# Fitting a minibinder to a fungal CoA-binding protein

The surface covered by this binder is a helical stretch near the C-terminus of a CoA-binding domain-containing protein from Agaricales, where charged, polar and aromatic side chains lie close together. The binder was a 93-residue helical miniprotein.

Target sequence: MTVTTSAMEKQEKFLASPFFAVVGVSNDESKWASKVLKWYKDRHLPVTPVHAREKEIQGMRTVRSISDLPNPSQTSISIITAPYVTLSILKQAKGLNVPAIWLQPGSEDELVIKYITENSLSDRVLYGGPCILKEGPRIVNQQLFEETYKHWAM

Starting binder: SKEKARIFKKLMKALVKSGDEKEQKKLAKKAMQKLKDLEDLDLLKLMEKEAHEMKKDGISGDYIYKLLKIAHDAYNKAREEAAEEAEKRGLPV

A model of the two together, with the target as the first chain:
């Protein structure tokens, strides 16, 4: 019996999502958010960059906000923004029933964490240090392996 | 690369020969020290090639999958360990 969802379980749920979005990304390829978007792109995961002004980032069409995503309740979101922006995004994501959220290191502060705990979001928000570039490859590689080779087990 | 493909082929042949899961995991761990810098998609291509060779040799699909999983798990573990070592030395993760 598990009342509290472990960090590994939250990471697995996040990466099993049918759709992804990255908030905080720009066309500056030196930034961490651009590396996160490229990570999704290189693995052919269905990802949408969110940017208020740019219409295209890394060859992908943007949306202006998470409310403009085609299927927000089926889209899990990577957030790489300053904490006060993160808080605004979390409020929107809660209202849209976004199923899983990954805060990259540096995207939260005490007010963000307080919001998460006070609004019952702890089970679907990854915060406190995990980086998708460090943790994600193992999980996605395992998912891709299973998808690619499950037919051999038949 | 051709050298990494040879290392992976040798590993898969050794896994087939072994038959003991504990030994298979040890063999895979050792081989993946040499293969951990492969990109994940490149390893999956090598796995597909070797899966077809094992099928030609009469090995059941269920066992092929088991052996590929042993190798893939070792690869993921080796990559995780390499990332942790790089972080300790202040290298990019």
């Amino acid at each position: 019996m598990t009342v509290t969802t472990s960090a590994m379980e939250k990471q697995e749920k996040f990466l099993a999502s049918p759709f992804f979005a990255v908030v905080g990304v720009s066309n500056d390829e030196s930034k961490w958010a651009s590396k996160v978007l490229k990570w999704y792109k290189d693995r052919h995961l269905p990802v949408t960059p969110v940017h208020a002004r740019e219409k295209e980032i890394q060859g992908m069409r943007t949306v202006r906000s998470i409310s403009d995503l085609p299927n927000p309740s089926q889209t899990s979101i990577s957030i790489i923004t300053a904490p006060y922006v993160t808080l605004s995004i979390l409020k929107q994501a809660k209202g849209l029933n976004v199923p899983a959220i990954w805060l990259q290191p540096g995207s939260e502060d005490e007010l963000v964490i307080k919001y998460i705990t006070e609004n019952s979001l702890s089970d679907r928000v990854l915060y406190g240090g995990p980086c998708i570039l460090k943790e994600g490859p193992r999980i996605v590689n395992q998912q891709l392996f299973e998808e690619t080779y499950k037919h051999w087990a038949m | 690369s051709k050298e990494k493909a040879r290392i992976f082929k040798k590993l898969m042949k050794a896994l087939v020969k072994s038959g003991d899961e504990k030994e298979q995991k040890k063999l895979a761990k050792k081989a993946m020290q040499k293969l951990k810098d492969l990109e994940d998609l490149d390893l999956l291509k090598l796995m597909e090639k070797e899966a077809h060779e094992m099928k030609k040799d009469g090995i059941s699909g269920d066992y092929i999958y088991k052996l590929l999983k042993i190798a893939h798990d070792a690869y993921n573990k080796a990559r995780e360990e390499a990332a942790e070592e790089a972080e300790k030395r202040g290298l990019p993760v």

Every structure and every shift in binding described here came from computation, not experiment. The starting design, which had no reliable docked position, served as the running best, and each mutant was built on and compared with the running best of its day.

## 1. L44I, M47N, Y75D and E80K

This mutant came out behind in the prediction. The substitutions fell in the binder's third and fourth helices, but neither version docked convincingly, so contacts could not explain the result.

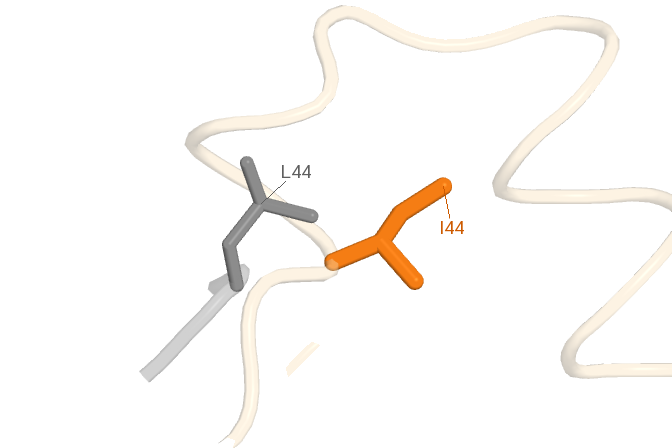
L44I, with the old binder overlaid on the new pose and no target residue near enough to draw; close-ups show old side chains in gray, new ones in orange and target residues in blue. These views use one predicted model apiece and draw its polar contacts as dashes; a bond that most other predictions lack is treated as absent in the text.

## 2. E48I, G61L, D62S and L68I

These substitutions, in the same two helices, also finished behind in the prediction. The binder still had no dependable placement, and no individual change could be blamed.

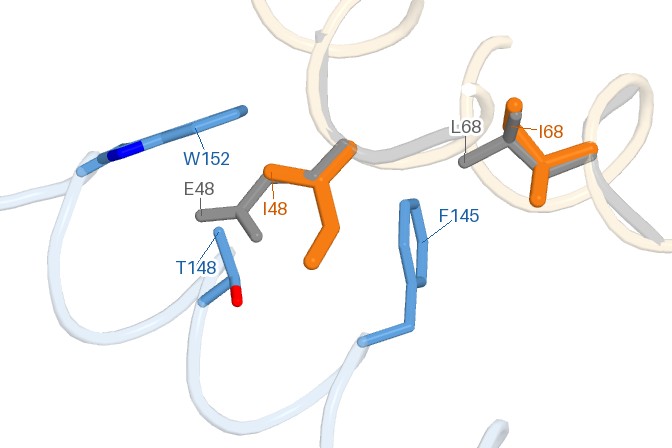
E48I and L68I with target Phe145, Thr148 and Trp152, the old binder overlaid on the new pose.

## 3. E48K

E48K fell behind in the prediction. It reversed a charge on helix 3, but with no trustworthy pose before or after, the cause stayed unclear.

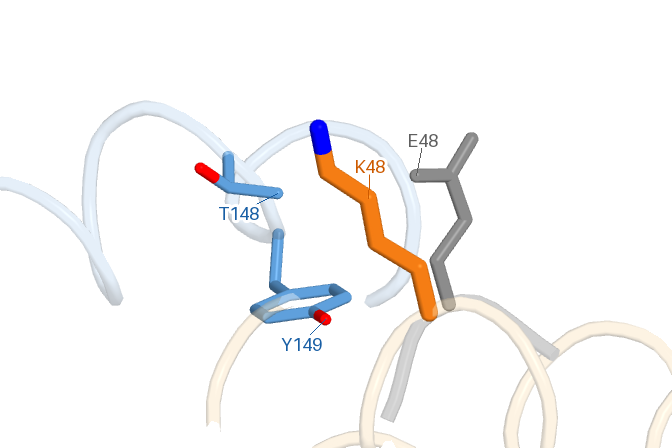
E48K with target Thr148 and Tyr149.

## 4. A51F

A51F came out ahead in the prediction and became the running best. The binder now docked confidently, with Phe51 of helix 3 against the target's Tyr149, Trp152 and Ala153. A phenyl ring offers far more nonpolar surface than alanine's methyl group, and it probably anchored the binder on this aromatic patch.

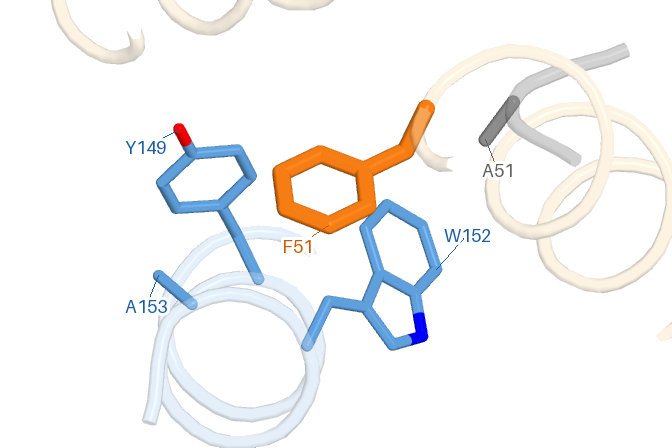
A51F with target Tyr149, Trp152 and Ala153.

## 5. V93I

The prediction for V93I was level with the running best, so the substitution was not kept. Neither valine nor isoleucine at the binder's C-terminal tip made lasting contact with the target.

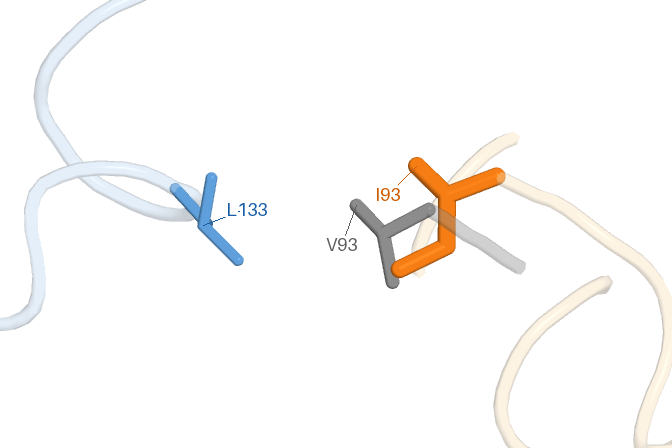
V93I with target Leu133.

## 6. L44Q, L68F, H72F and E80L

The prediction put this mutant far behind, and the pose became unreliable. The binder's Leu44 had rested on target Leu144, Phe145 and Trp152, its Leu68 on Phe145, Tyr149 and Trp152, and its His72 on Asn141 and Phe145. Binder Glu80 had formed a salt bridge with target Arg138. Added polarity, added bulk or the missing charge could each have hurt.

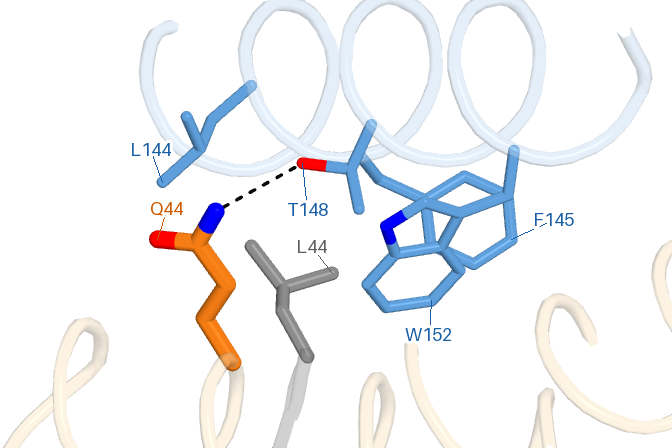
L44Q with target Leu144, Phe145, Thr148 and Trp152.

## 7. E80R

E80R came out behind in the prediction. The salt bridge from helix 4 to target Arg138 was lost, along with any confident docking. Placing one arginine opposite another probably turned attraction into repulsion.

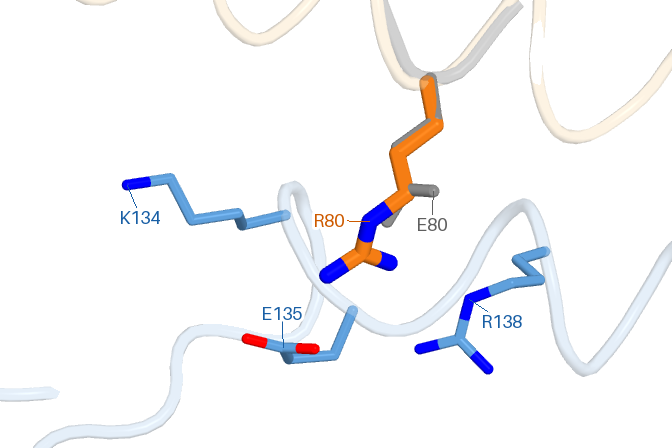
E80R with target Lys134, Glu135 and Arg138, the mutant overlaid on the earlier pose.

## 8. D40F

D40F moved far ahead in the prediction and joined A51F in the running best. On helix 3, Asp40 had touched target Asn141, whereas Phe40 reached Leu144 as well. The binder's His72 also shifted from Asn141 to Gln142. The ring likely helped by covering an exposed leucine, which a short, charged side chain does poorly.

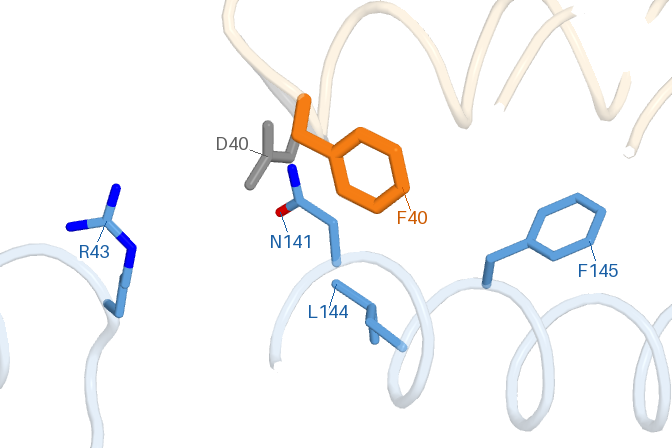
D40F with target Arg43, Asn141, Leu144 and Phe145.

## 9. F51W, G61W, H72F and E80N

This combination ended far behind in the prediction, although it still docked. Binder Trp51 kept the contacts with target Tyr149 and Trp152. Trp61 retained the glycine's backbone hydrogen bond to Tyr149 and added packing against Tyr149 and Ala153, while Phe72 added Asn141 to its partners.

However, Asn80 could not replace the salt bridge to target Arg138, and binder Asn76 lost its hydrogen bond to Asn141. Those losses or crowding by the larger rings may have been responsible; either way, extra contacts did not guarantee a better design.

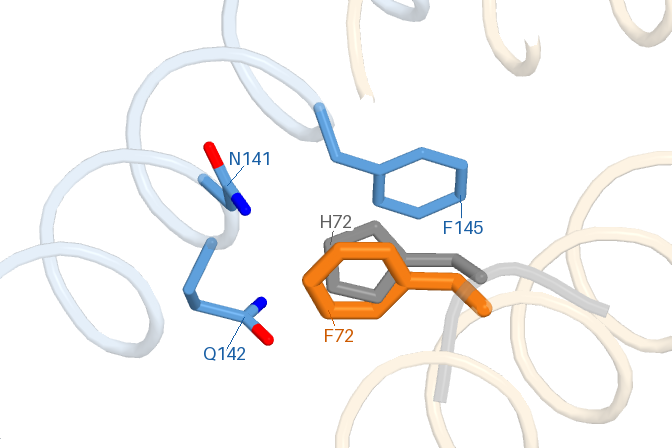
H72F with target Asn141, Gln142 and Phe145.

## 10. M47K, Y65L, H72R and E84F

These substitutions dropped far behind in the prediction, leaving no credible pose. Binder Met47 had lain against target Phe145 and Trp152, Tyr65 against Phe145, Glu146 and Tyr149, and His72 against Gln142 and Phe145. Glu84 had only grazed target Lys134. Bringing charges up to Phe145 while removing a neighbouring ring plausibly spoiled the nonpolar centre of the interface.

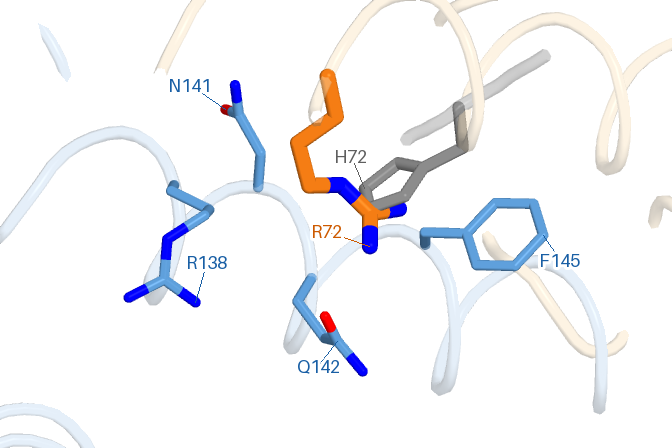
H72R with target Arg138, Asn141, Gln142 and Phe145, the mutant overlaid on the earlier pose.

## 11. E80W

E80W roughly tied in the prediction and was not carried forward. The salt bridge disappeared, but the tryptophan lay against target Lys134 and Arg138 and hydrogen-bonded to Glu135, and binder Glu84 settled against Lys134. A broad ring can pack well along long basic side chains, which apparently made up for the missing charge.

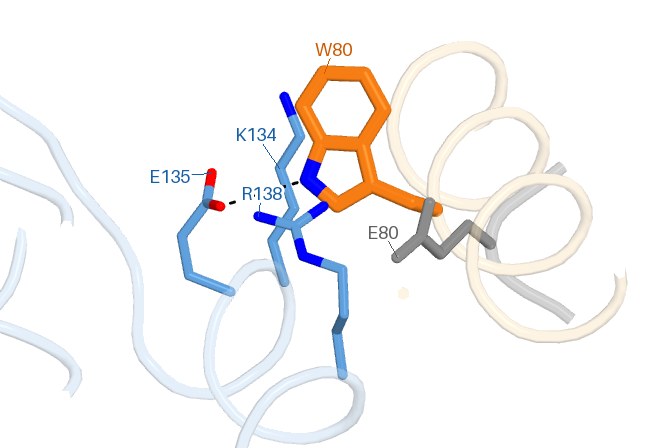
E80W with target Lys134, Glu135 and Arg138.

## 12. Y65K

On its own, Y65K came out far behind in the prediction, and docking became uncertain. Tyr65 on helix 4 had packed against the target's Phe145, Glu146 and Tyr149 and hydrogen-bonded to Glu146. Lysine might have paired with that glutamate, so the result suggested that the ring's packing mattered more than a possible charge pair.

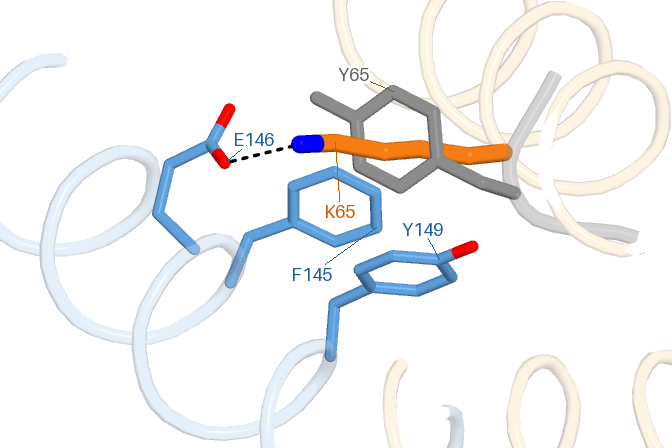
Y65K with target Phe145, Glu146 and Tyr149.

## 13. K9R, K69E, H72V and K77D

This mutant pulled ahead in the prediction, and all four substitutions entered the running best. On helix 4, Asp77 formed a salt bridge with target Arg138 where lysine had made no steady contact, and the binder's Asp73 gained one too. Val72 kept Phe145 but let go of Gln142. Glu69 merely brushed those two residues, whereas Lys69 had packed against Phe145. Binder Leu68 lost Trp152, and position 9, in helix 1, stayed out of the interface.

A more acidic face opposite Arg138 was a plausible reason for the gain, though no substitution was tested alone.

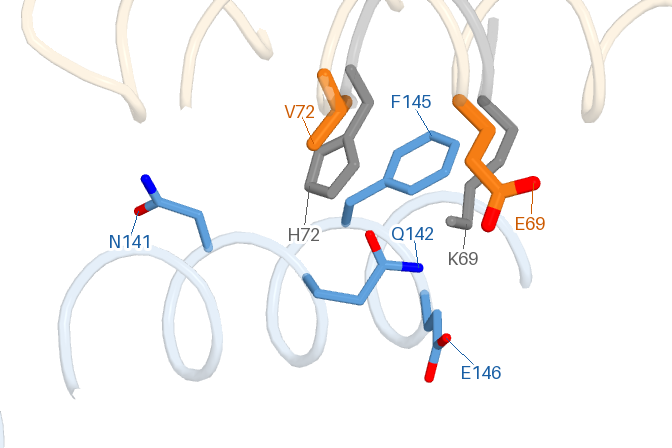
H72V and K69E with target Asn141, Gln142, Phe145 and Glu146.

## 14. L44F, M47E, Y65L and E87K

Here the prediction landed far behind, with no dependable pose. Binder Leu44, Met47 and Tyr65 had all helped cover target Phe145 and the rings beside it, while Glu87 had only skimmed Lys134. As in mutant 10, a charge replaced Met47 and leucine replaced Tyr65. Either could have disrupted that packing, as could the bulkier Phe44.

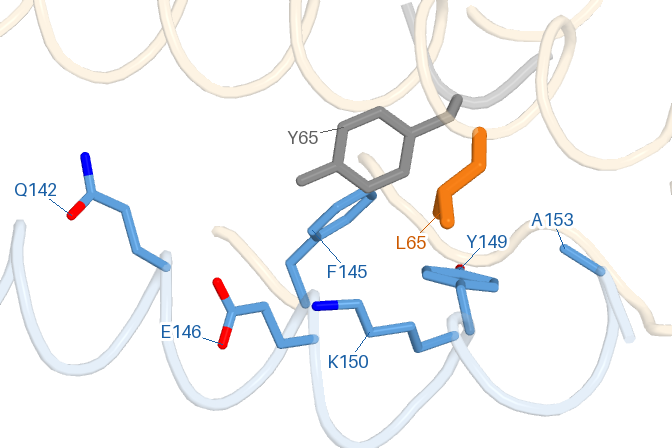
Y65L with target Gln142, Phe145, Glu146, Tyr149, Lys150 and Ala153.

## 15. E80A

E80A came out behind in the prediction. Alanine made no lasting target contact, and the salt bridges to target Arg138 from both Glu80 and Asp73 of the binder disappeared. Unlike tryptophan earlier, a methyl group seemed too small to offer anything in exchange.

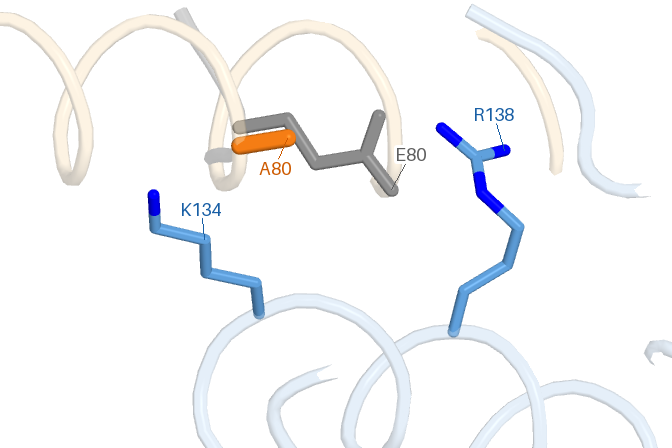
E80A with target Lys134 and Arg138.

## 16. Y75F

Y75F left the prediction about even and was not retained. Both rings made only glancing contact with target Asn141 from helix 4, so the hydroxyl appeared dispensable. Binder Leu44 lost its contact with Trp152 and Asp73 its salt bridge, at no evident cost.

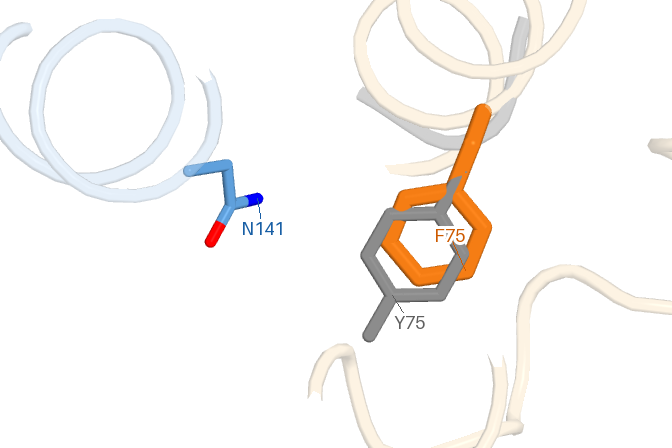
Y75F with target Asn141.

## What this target wants

The best design overall was mutant 13, carrying K9R, D40F, A51F, K69E, H72V and K77D. It came out far ahead of the start in the prediction, with a confidently modelled interface.

Final binder: SKEKARIFRKLMKALVKSGDEKEQKKLAKKAMQKLKDLEFLDLLKLMEKEFHEMKKDGISGDYIYKLLEIAVDAYNDAREEAAEEAEKRGLPV

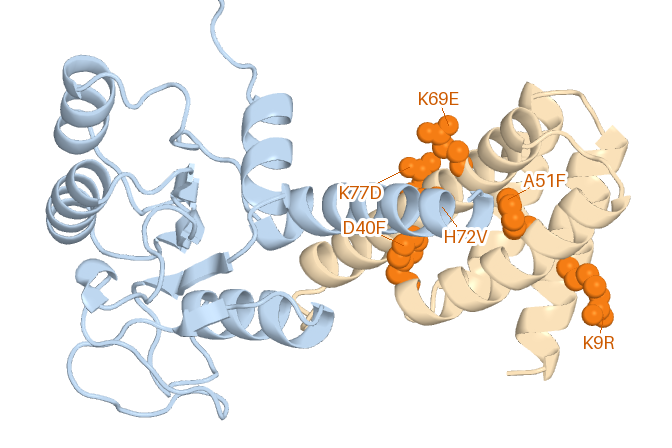
The final complex, with the target in pale blue, the binder in pale orange and side chains that differ from the start as orange spheres.

The predictions favored nonpolar cover over the target's Leu144, Phe145, Tyr149 and Trp152. The clearest gains came from phenylalanines at binder positions 40 and 51, one over Leu144 and the other against Tyr149 and Trp152. Between them, binder Leu44, Met47, Leu68 and Val72 surrounded Phe145, and Tyr65 supplied a ring spanning Phe145 and Tyr149. Binder Gly61 added a backbone hydrogen bond to Tyr149.

At the polar end, the predictions favored acidic side chains facing target Arg138, provided by binder Asp73, Asp77 and Glu80, with Asn76 hydrogen-bonding to target Asn141 nearby. Tryptophan was tolerated at position 80 in an earlier background, but brought no gain.

The predictions argued most directly against lysine at position 65 and against arginine or alanine at position 80. Charges at position 47, a polar residue at 44 and several enlarged side chains at once also looked worth avoiding, although that evidence came only from combined substitutions.